# Nanobody substitutions against the UNC-112 PH domain

The target was the PH domain of protein unc-112 from *Caenorhabditis elegans*.

Target sequence: VPELADYLKYMKPKKLAAFKGFKRAFFSFRDLYLSYHQSSSDVNSAPLGHFSLKGCEVSQDVSVGQQKYHIKLLLPTAEGMIDFILKCDSEHQYARWMAACRLASR

Starting nanobody, numbered sequentially along the chain: QVQLVESGGGLVQAGGSLRLSCAASGFTFSFEDMYWYRQAPGKEREWVAAIKDDGSRTEYADSVKGRFTISRDNAKNTVYLQMNSLKPEDTAVYYCYVSLLLDYWGQGTQVTVSA

Folding the sequences together gives this model.
Amino acid sequence: VPELADYLKYMKPKKLAAFKGFKRAFFSFRDLYLSYHQSSSDVNSAPLGHFSLKGCEVSQDVSVGQQKYHIKLLLPTAEGMIDFILKCDSEHQYARWMAACRLASR
Amino acid sequence: QVQLVESGGGLVQAGGSLRLSCAASGFTFSFEDMYWYRQAPGKEREWVAAIKDDGSRTEYADSVKGRFTISRDNAKNTVYLQMNSLKPEDTAVYYCYVSLLLDYWGQGTQVTVSA
């Protein structure tokens, strides 16, 4: 399974939160896990998030005008299914990360 | 480990003031929006205030607008809630909250406002 690491943007649509919008982070895909840090220089520190994609639903997010390069992850948690959206900056990045997410979701 | 620790609660007369603090650790505080919630006995936990990661924007529940002020000090990994003109209906346990992948809550601090 190929390892990936890129800056991506992400958003977790939250019913409890007052603020919406994408934040930037350095994402790593390794051992079927997704992790993210503030920057590539922080990767040896505790990640901002670290989770398995096993059992998640992976789709292209087309909810706003055929938004290019959005990957929607529907993650199973103890609190139910939650959305986690990745935003890639190019078709190439999107193709690589979508493939990785679909593989890890099995 | 993500940890949120509230302090500053207590008993106060109506019309009084309190300042709550929430010390955060185990995550990059300056990258996360922070929130205050409260829960009165027999009621659902309700949102009170929110502040952007860089402090540039704040939002408040209608019931506290003009009386409460949320602020943060990213150098100290701390979020604050200044509560003025307190009313008996502000009596509740106040919780600090952050949403990373999962939702994290502090243990809460009791605020009691006597008539």

Every structure and binding outcome here was computed, not measured.

## 1. L101→I/L102→H

Following L101→I/L102→H in the binder's CDR3, the complex was predicted to be less stable. The substitutions traded leucines for a β-branched isomer and a more polar ring. Neither design could be placed reliably on the target, so contacts offered no explanation. The starting design remained the reference, the design to beat.

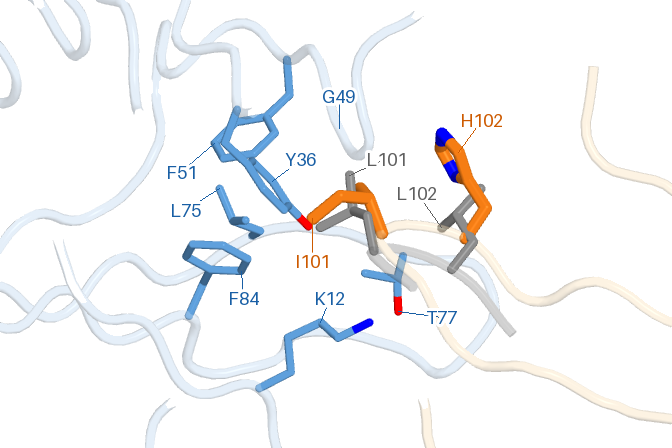
L101→I/L102→H near target Y36, F51 and F84, with old side chains gray, new ones orange and target residues blue. These views use one predicted model apiece and draw its polar contacts as dashes; a bond that most other predictions lack is treated as absent in the text.

## 2. L101→F/D103→E

The L101→F/D103→E mutant's predicted affinity was roughly maintained. CDR3 gained an aromatic ring and a longer acidic side chain, but its position on the target stayed uncertain. Neither substitution was kept.

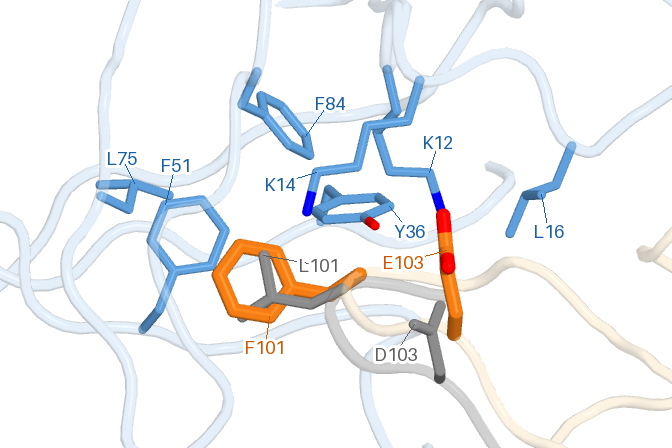
L101→F/D103→E with target K12, L16, Y36 and F51.

## 3. D33→S/S99→F

With D33→S/S99→F, predicted binding went down. CDR1 lost a negative charge, while a small hydroxyl side chain in CDR3 became a bulky ring. No dependable binding geometry emerged to explain the decline, and the reference stood.

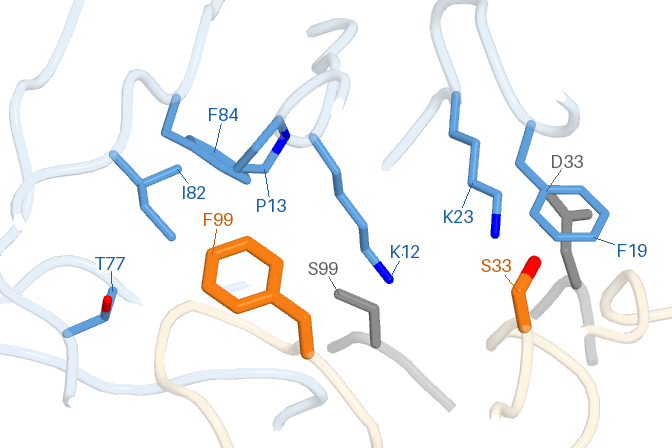
D33→S/S99→F with target K12, F19 and K23.

## 4. L102→Y/D103→S

Following L102→Y/D103→S, the modelled complex was about equally stable. This time CDR3 had identifiable partners: Y102 rested against target T77, and S103 hydrogen-bonded to target E79. These contacts brought no clear advantage, and the mutant was set aside.

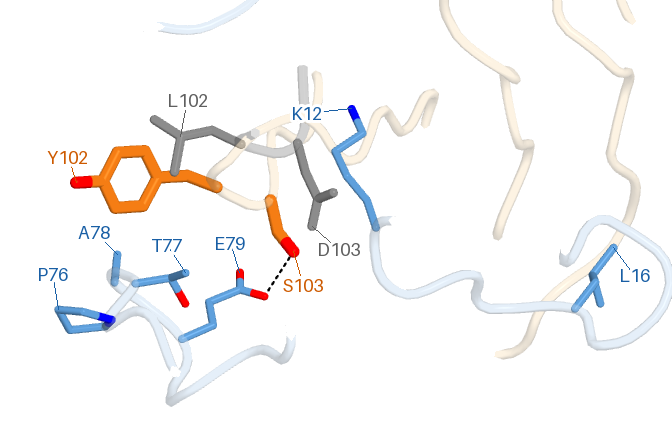
L102→Y/D103→S with target T77 and E79.

## 5. Y35→D/L101→F

The Y35→D/L101→F mutant's predicted affinity increased. Unlike the reference, it settled into a defined position. In CDR1, D35 hydrogen-bonded to the backbone of target A18. In CDR3, F101 lay against target Y36, G49, F51, L75, T77 and F84, while its backbone hydrogen-bonded to target K12 and Y36.

A phenyl ring plausibly suited this largely hydrophobic patch, and a carboxylate can accept a backbone amide's hydrogen, but neither substitution could be credited alone. The mutant became the reference.

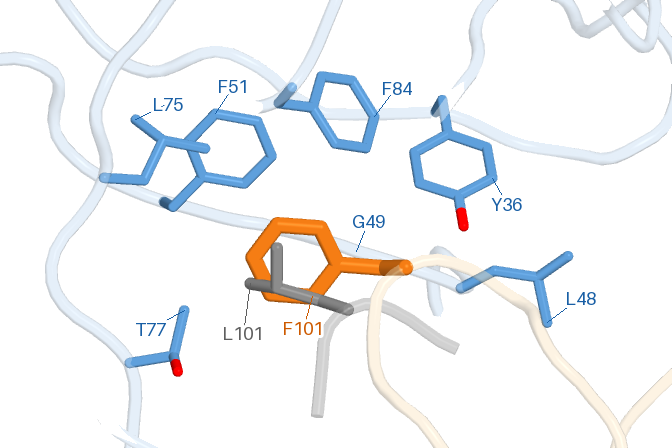
L101→F with target Y36, F51, L75 and F84.

## 6. D35→E/L100→F

Making D35→E/L100→F lowered predicted binding. In the reference, binder D35 had bonded to the backbone of target A18, and the backbone of CDR3 residue L100 to target K12. The mutant no longer docked convincingly. Either the longer acid or the larger hydrophobe might have disturbed that arrangement, and both were dropped.

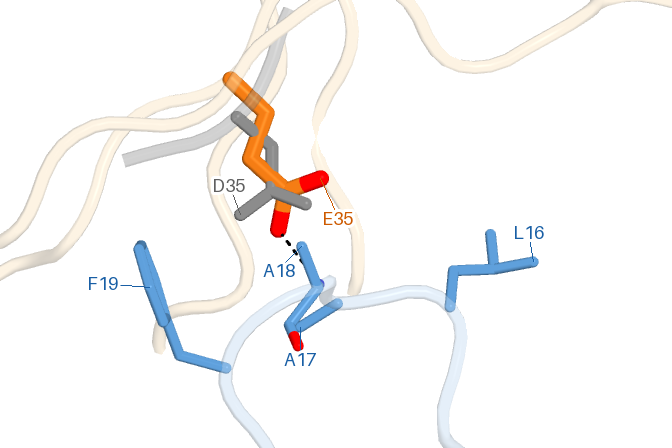
D35→E beside target L16, A17, A18 and F19.

## 7. D35→Q/L102→M

Following D35→Q/L102→M, the computed complex was less stable. Binder Q35 bonded to the backbone of target L16 instead of A18, though it still leaned on A18. Binder L102 had rested on target T77, whereas M102 only grazed that residue and its surroundings. Binder Y97 also lost contact with target A17. A looser fit at either site could have been responsible, and the reference was retained.

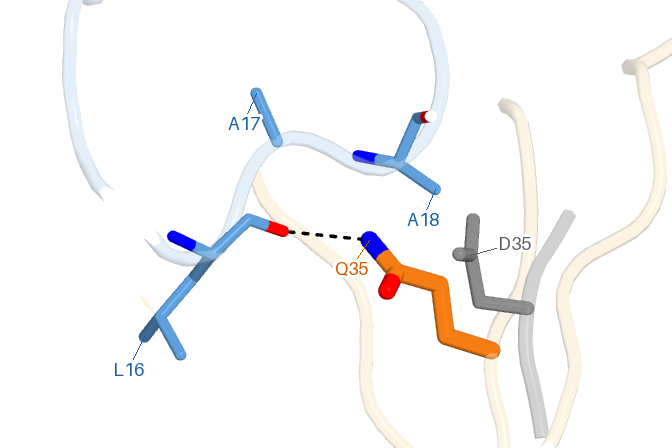
D35→Q beside target L16, A17 and A18.

## 8. S99→D

The S99→D mutant's predicted affinity increased. In CDR3, serine had offered a hydrogen bond to target K12. Aspartate formed salt bridges with target K12 and K15, plus a backbone hydrogen bond to K23. Matching these lysines with a negative charge probably explained the gain.

The surrounding interface adjusted too. Binder L100 reached target Q38 and L48, the backbone of binder F101 bonded to target Y10, and binder D103 no longer sat near the like-charged target E79. Hydrogen bonds from binder T28 to target Q38 and from the binder F31 backbone to target K23 were lost. The mutant became the reference.

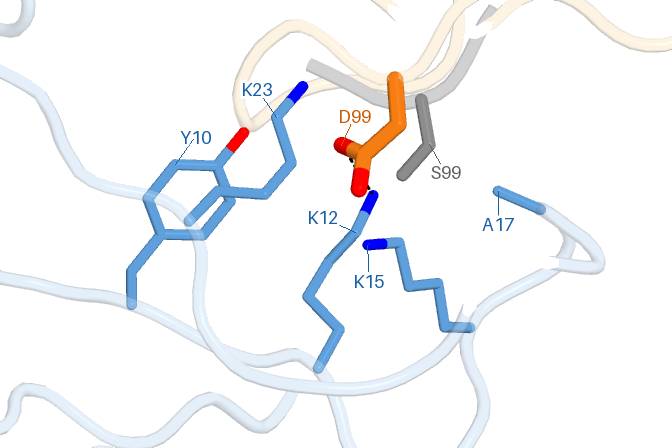
S99→D with target K12, K15 and K23.

## 9. D35→F/K52→F

With D35→F/K52→F, predicted binding fell sharply. Binder D35 had contacted target A17 and the A18 backbone, while K52 in CDR2 had lain against target F19. With both charged residues replaced by phenylalanine, the binder had no trustworthy placement, leaving it unclear which change did the damage. The reference stood.

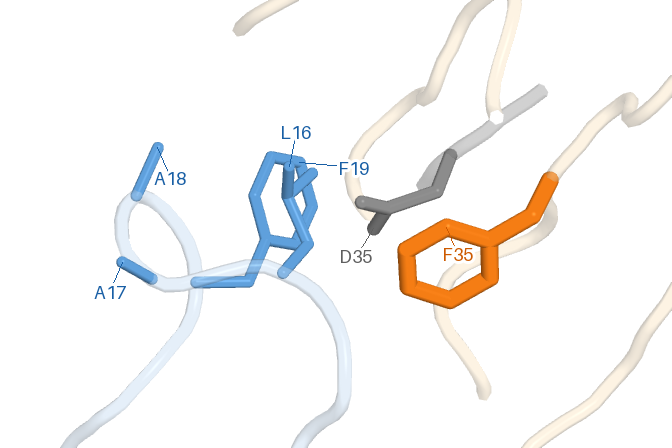
D35→F beside target A17, A18 and F19.

## 10. D35→Y

Following D35→Y, the complex was predicted to be about as stable as before. The restored tyrosine gave up aspartate's bond to the target A18 backbone, but hydrogen-bonded to target K15 and lay against K15, A17 and F19. Binder E59 gained contact with target A18, while binder Y97 lost target L16 and A17.

These exchanges apparently balanced, suggesting that a ring at position 35 was not enough to explain the previous mutant's decline. The reference kept D35.

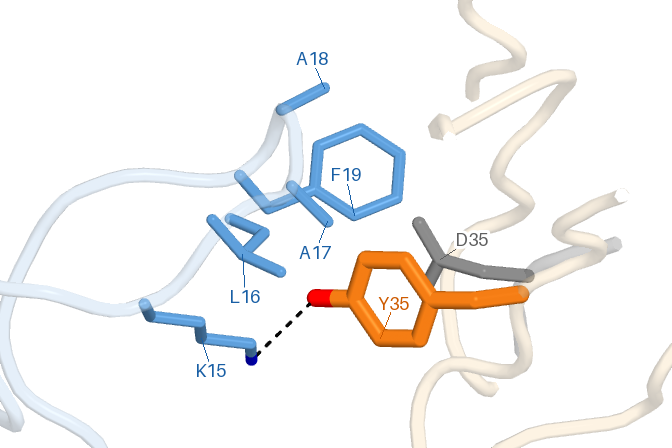
D35→Y with target K15, A17 and F19.

## 11. D33→N

The D33→N mutant's computed affinity was essentially maintained. Acid and amide alike rested against target F19, so this CDR1 contact seemed not to depend on charge. D33 was retained.

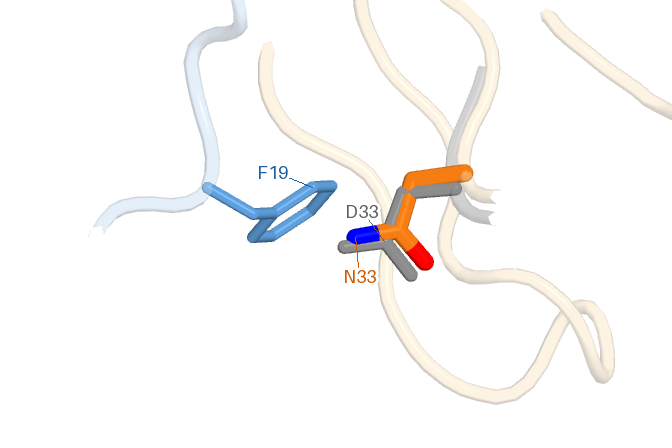
D33→N beside target F19.

## 12. F27→S

When F27→S was made in the binder's CDR1, predicted binding went down. The phenylalanine had only brushed target Q38 and L48, and the serine just reached target A46. However, binder T28 lost its backbone bond to target Q38, and binder L100 lost target Q38 and L48.

New contacts from binder D99 to target A17 and from the binder F101 backbone to target Y36 did not compensate. The ring may have supported neighboring loops despite contributing little direct contact. The reference kept it.

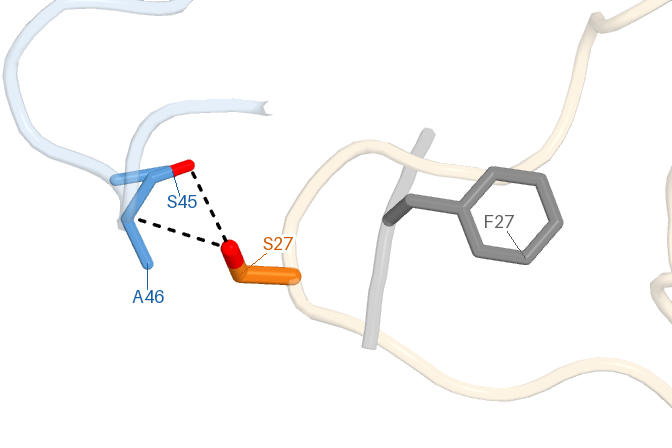
F27→S near target S45 and A46, with the old binder superimposed on the new pose.

## 13. D33→M/F101→M

Following D33→M/F101→M, the modelled complex was about equally stable. Binder M33 kept the contact with target F19 and added K23. Binder M101 held on to target Y36, F51 and F84 and its backbone bond to K12, but lost target Y10 and F27. A flexible hydrophobe appeared adequate here, although the substitutions might have offset each other. Neither was adopted.

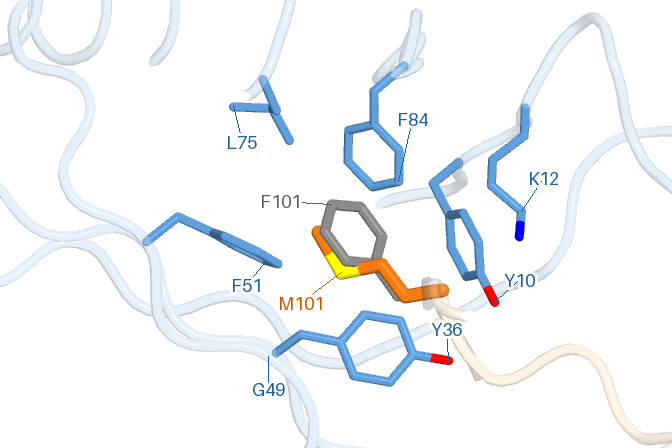
F101→M with target Y10, Y36, F51 and F84.

## 14. E59→R/Y104→W

The E59→R/Y104→W mutant's predicted affinity increased. In CDR2, R59 preserved glutamate's contact with target F19 and added a hydrogen bond to the A18 backbone. In CDR3, Y104 had bonded to the backbone of target L48, which W104 merely skimmed.

Arginine can donate a hydrogen bond to a backbone carbonyl, which a carboxylate cannot. That was a plausible source of the gain, but neither substitution was tested alone. Both entered the reference.

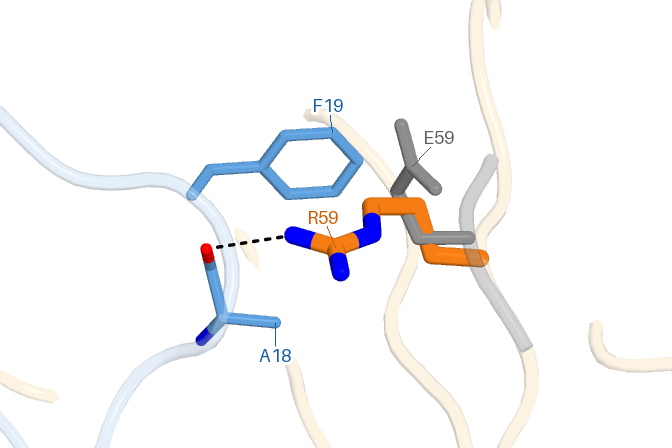
E59→R beside target A18 and F19.

## 15. F101→L

With F101→L, predicted binding stayed about level. Leucine kept the backbone bonds to target Y10 and K12 and still nestled against Y10, Y36, F51 and F84. It lost target F27 and L75, while binder L102 picked up target I82. Aromaticity therefore seemed unnecessary at position 101 in this background. The reference kept F101.

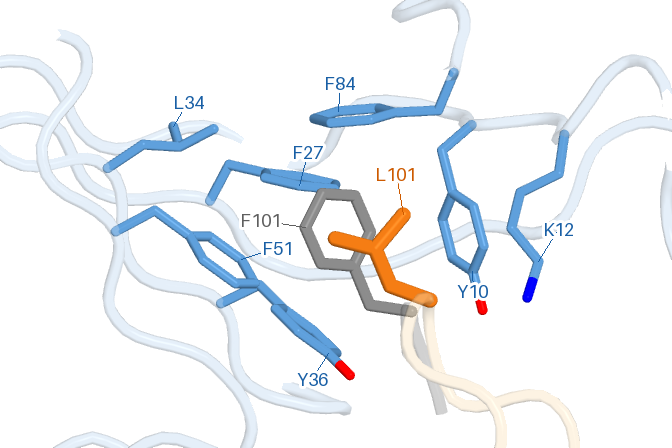
F101→L with target Y10, F27, Y36, F51 and F84.

## 16. D99→K/L100→F

Following D99→K/L100→F, the complex was predicted to be far less stable. Binder D99 had paired with target K12 and K15, and binder L100 had rested on target Q38 and L48. The mutant could not be positioned reliably. Repulsion between lysines was a likely cause, though L100→F, also present in an earlier declining mutant, may have contributed. Both were discarded.

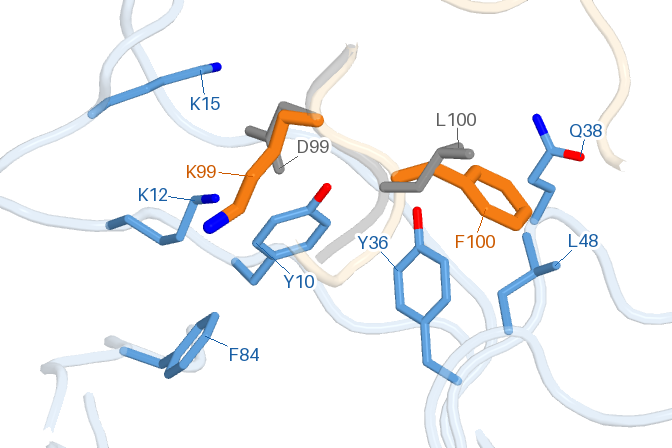
D99→K/L100→F superimposed on the earlier design's pose, with target K12, K15, Q38 and L48.

## The resulting design and what the target favored

The best design was mutant 14, carrying Y35→D/E59→R/S99→D/L101→F/Y104→W. Its predicted binding was far better than the starting nanobody's, with moderate confidence in the modelled interface.

Final sequence: QVQLVESGGGLVQAGGSLRLSCAASGFTFSFEDMDWYRQAPGKEREWVAAIKDDGSRTRYADSVKGRFTISRDNAKNTVYLQMNSLKPEDTAVYYCYVDLFLDWWGQGTQVTVSA

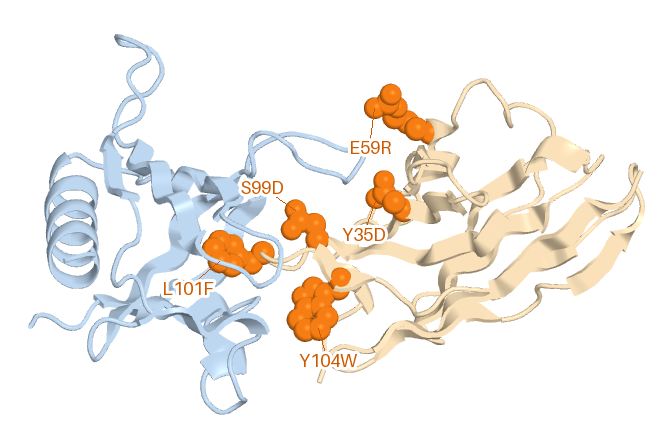
The final complex, with the target pale blue, the binder pale orange and side chains that differ from the start as orange spheres.

The predictions favored a CDR3 combining acidic and hydrophobic side chains. Aspartate at 99, facing target K12 and K15, was the only improvement isolated by a single substitution, and binder D103 also paired with target K12. Position 101 suited a hydrophobe against target Y10, Y36, F51 and F84: phenylalanine, leucine or, in a paired substitution, methionine.

Along the target's L16 to F19 loop, binder position 35 accepted aspartate or tyrosine, each able to hydrogen-bond, and position 33 needed no charge. Arginine at 59 was favored together with tryptophan at 104. Binder Y97 and framework residues Y37, W47 and W105 also held this loop.

The predictions argued against shrinking binder F27 to serine. They also cautioned against lysine at 99, phenylalanine at 52, 99 or 100, and glutamate, glutamine or phenylalanine at 35, although each of these was seen only alongside another substitution.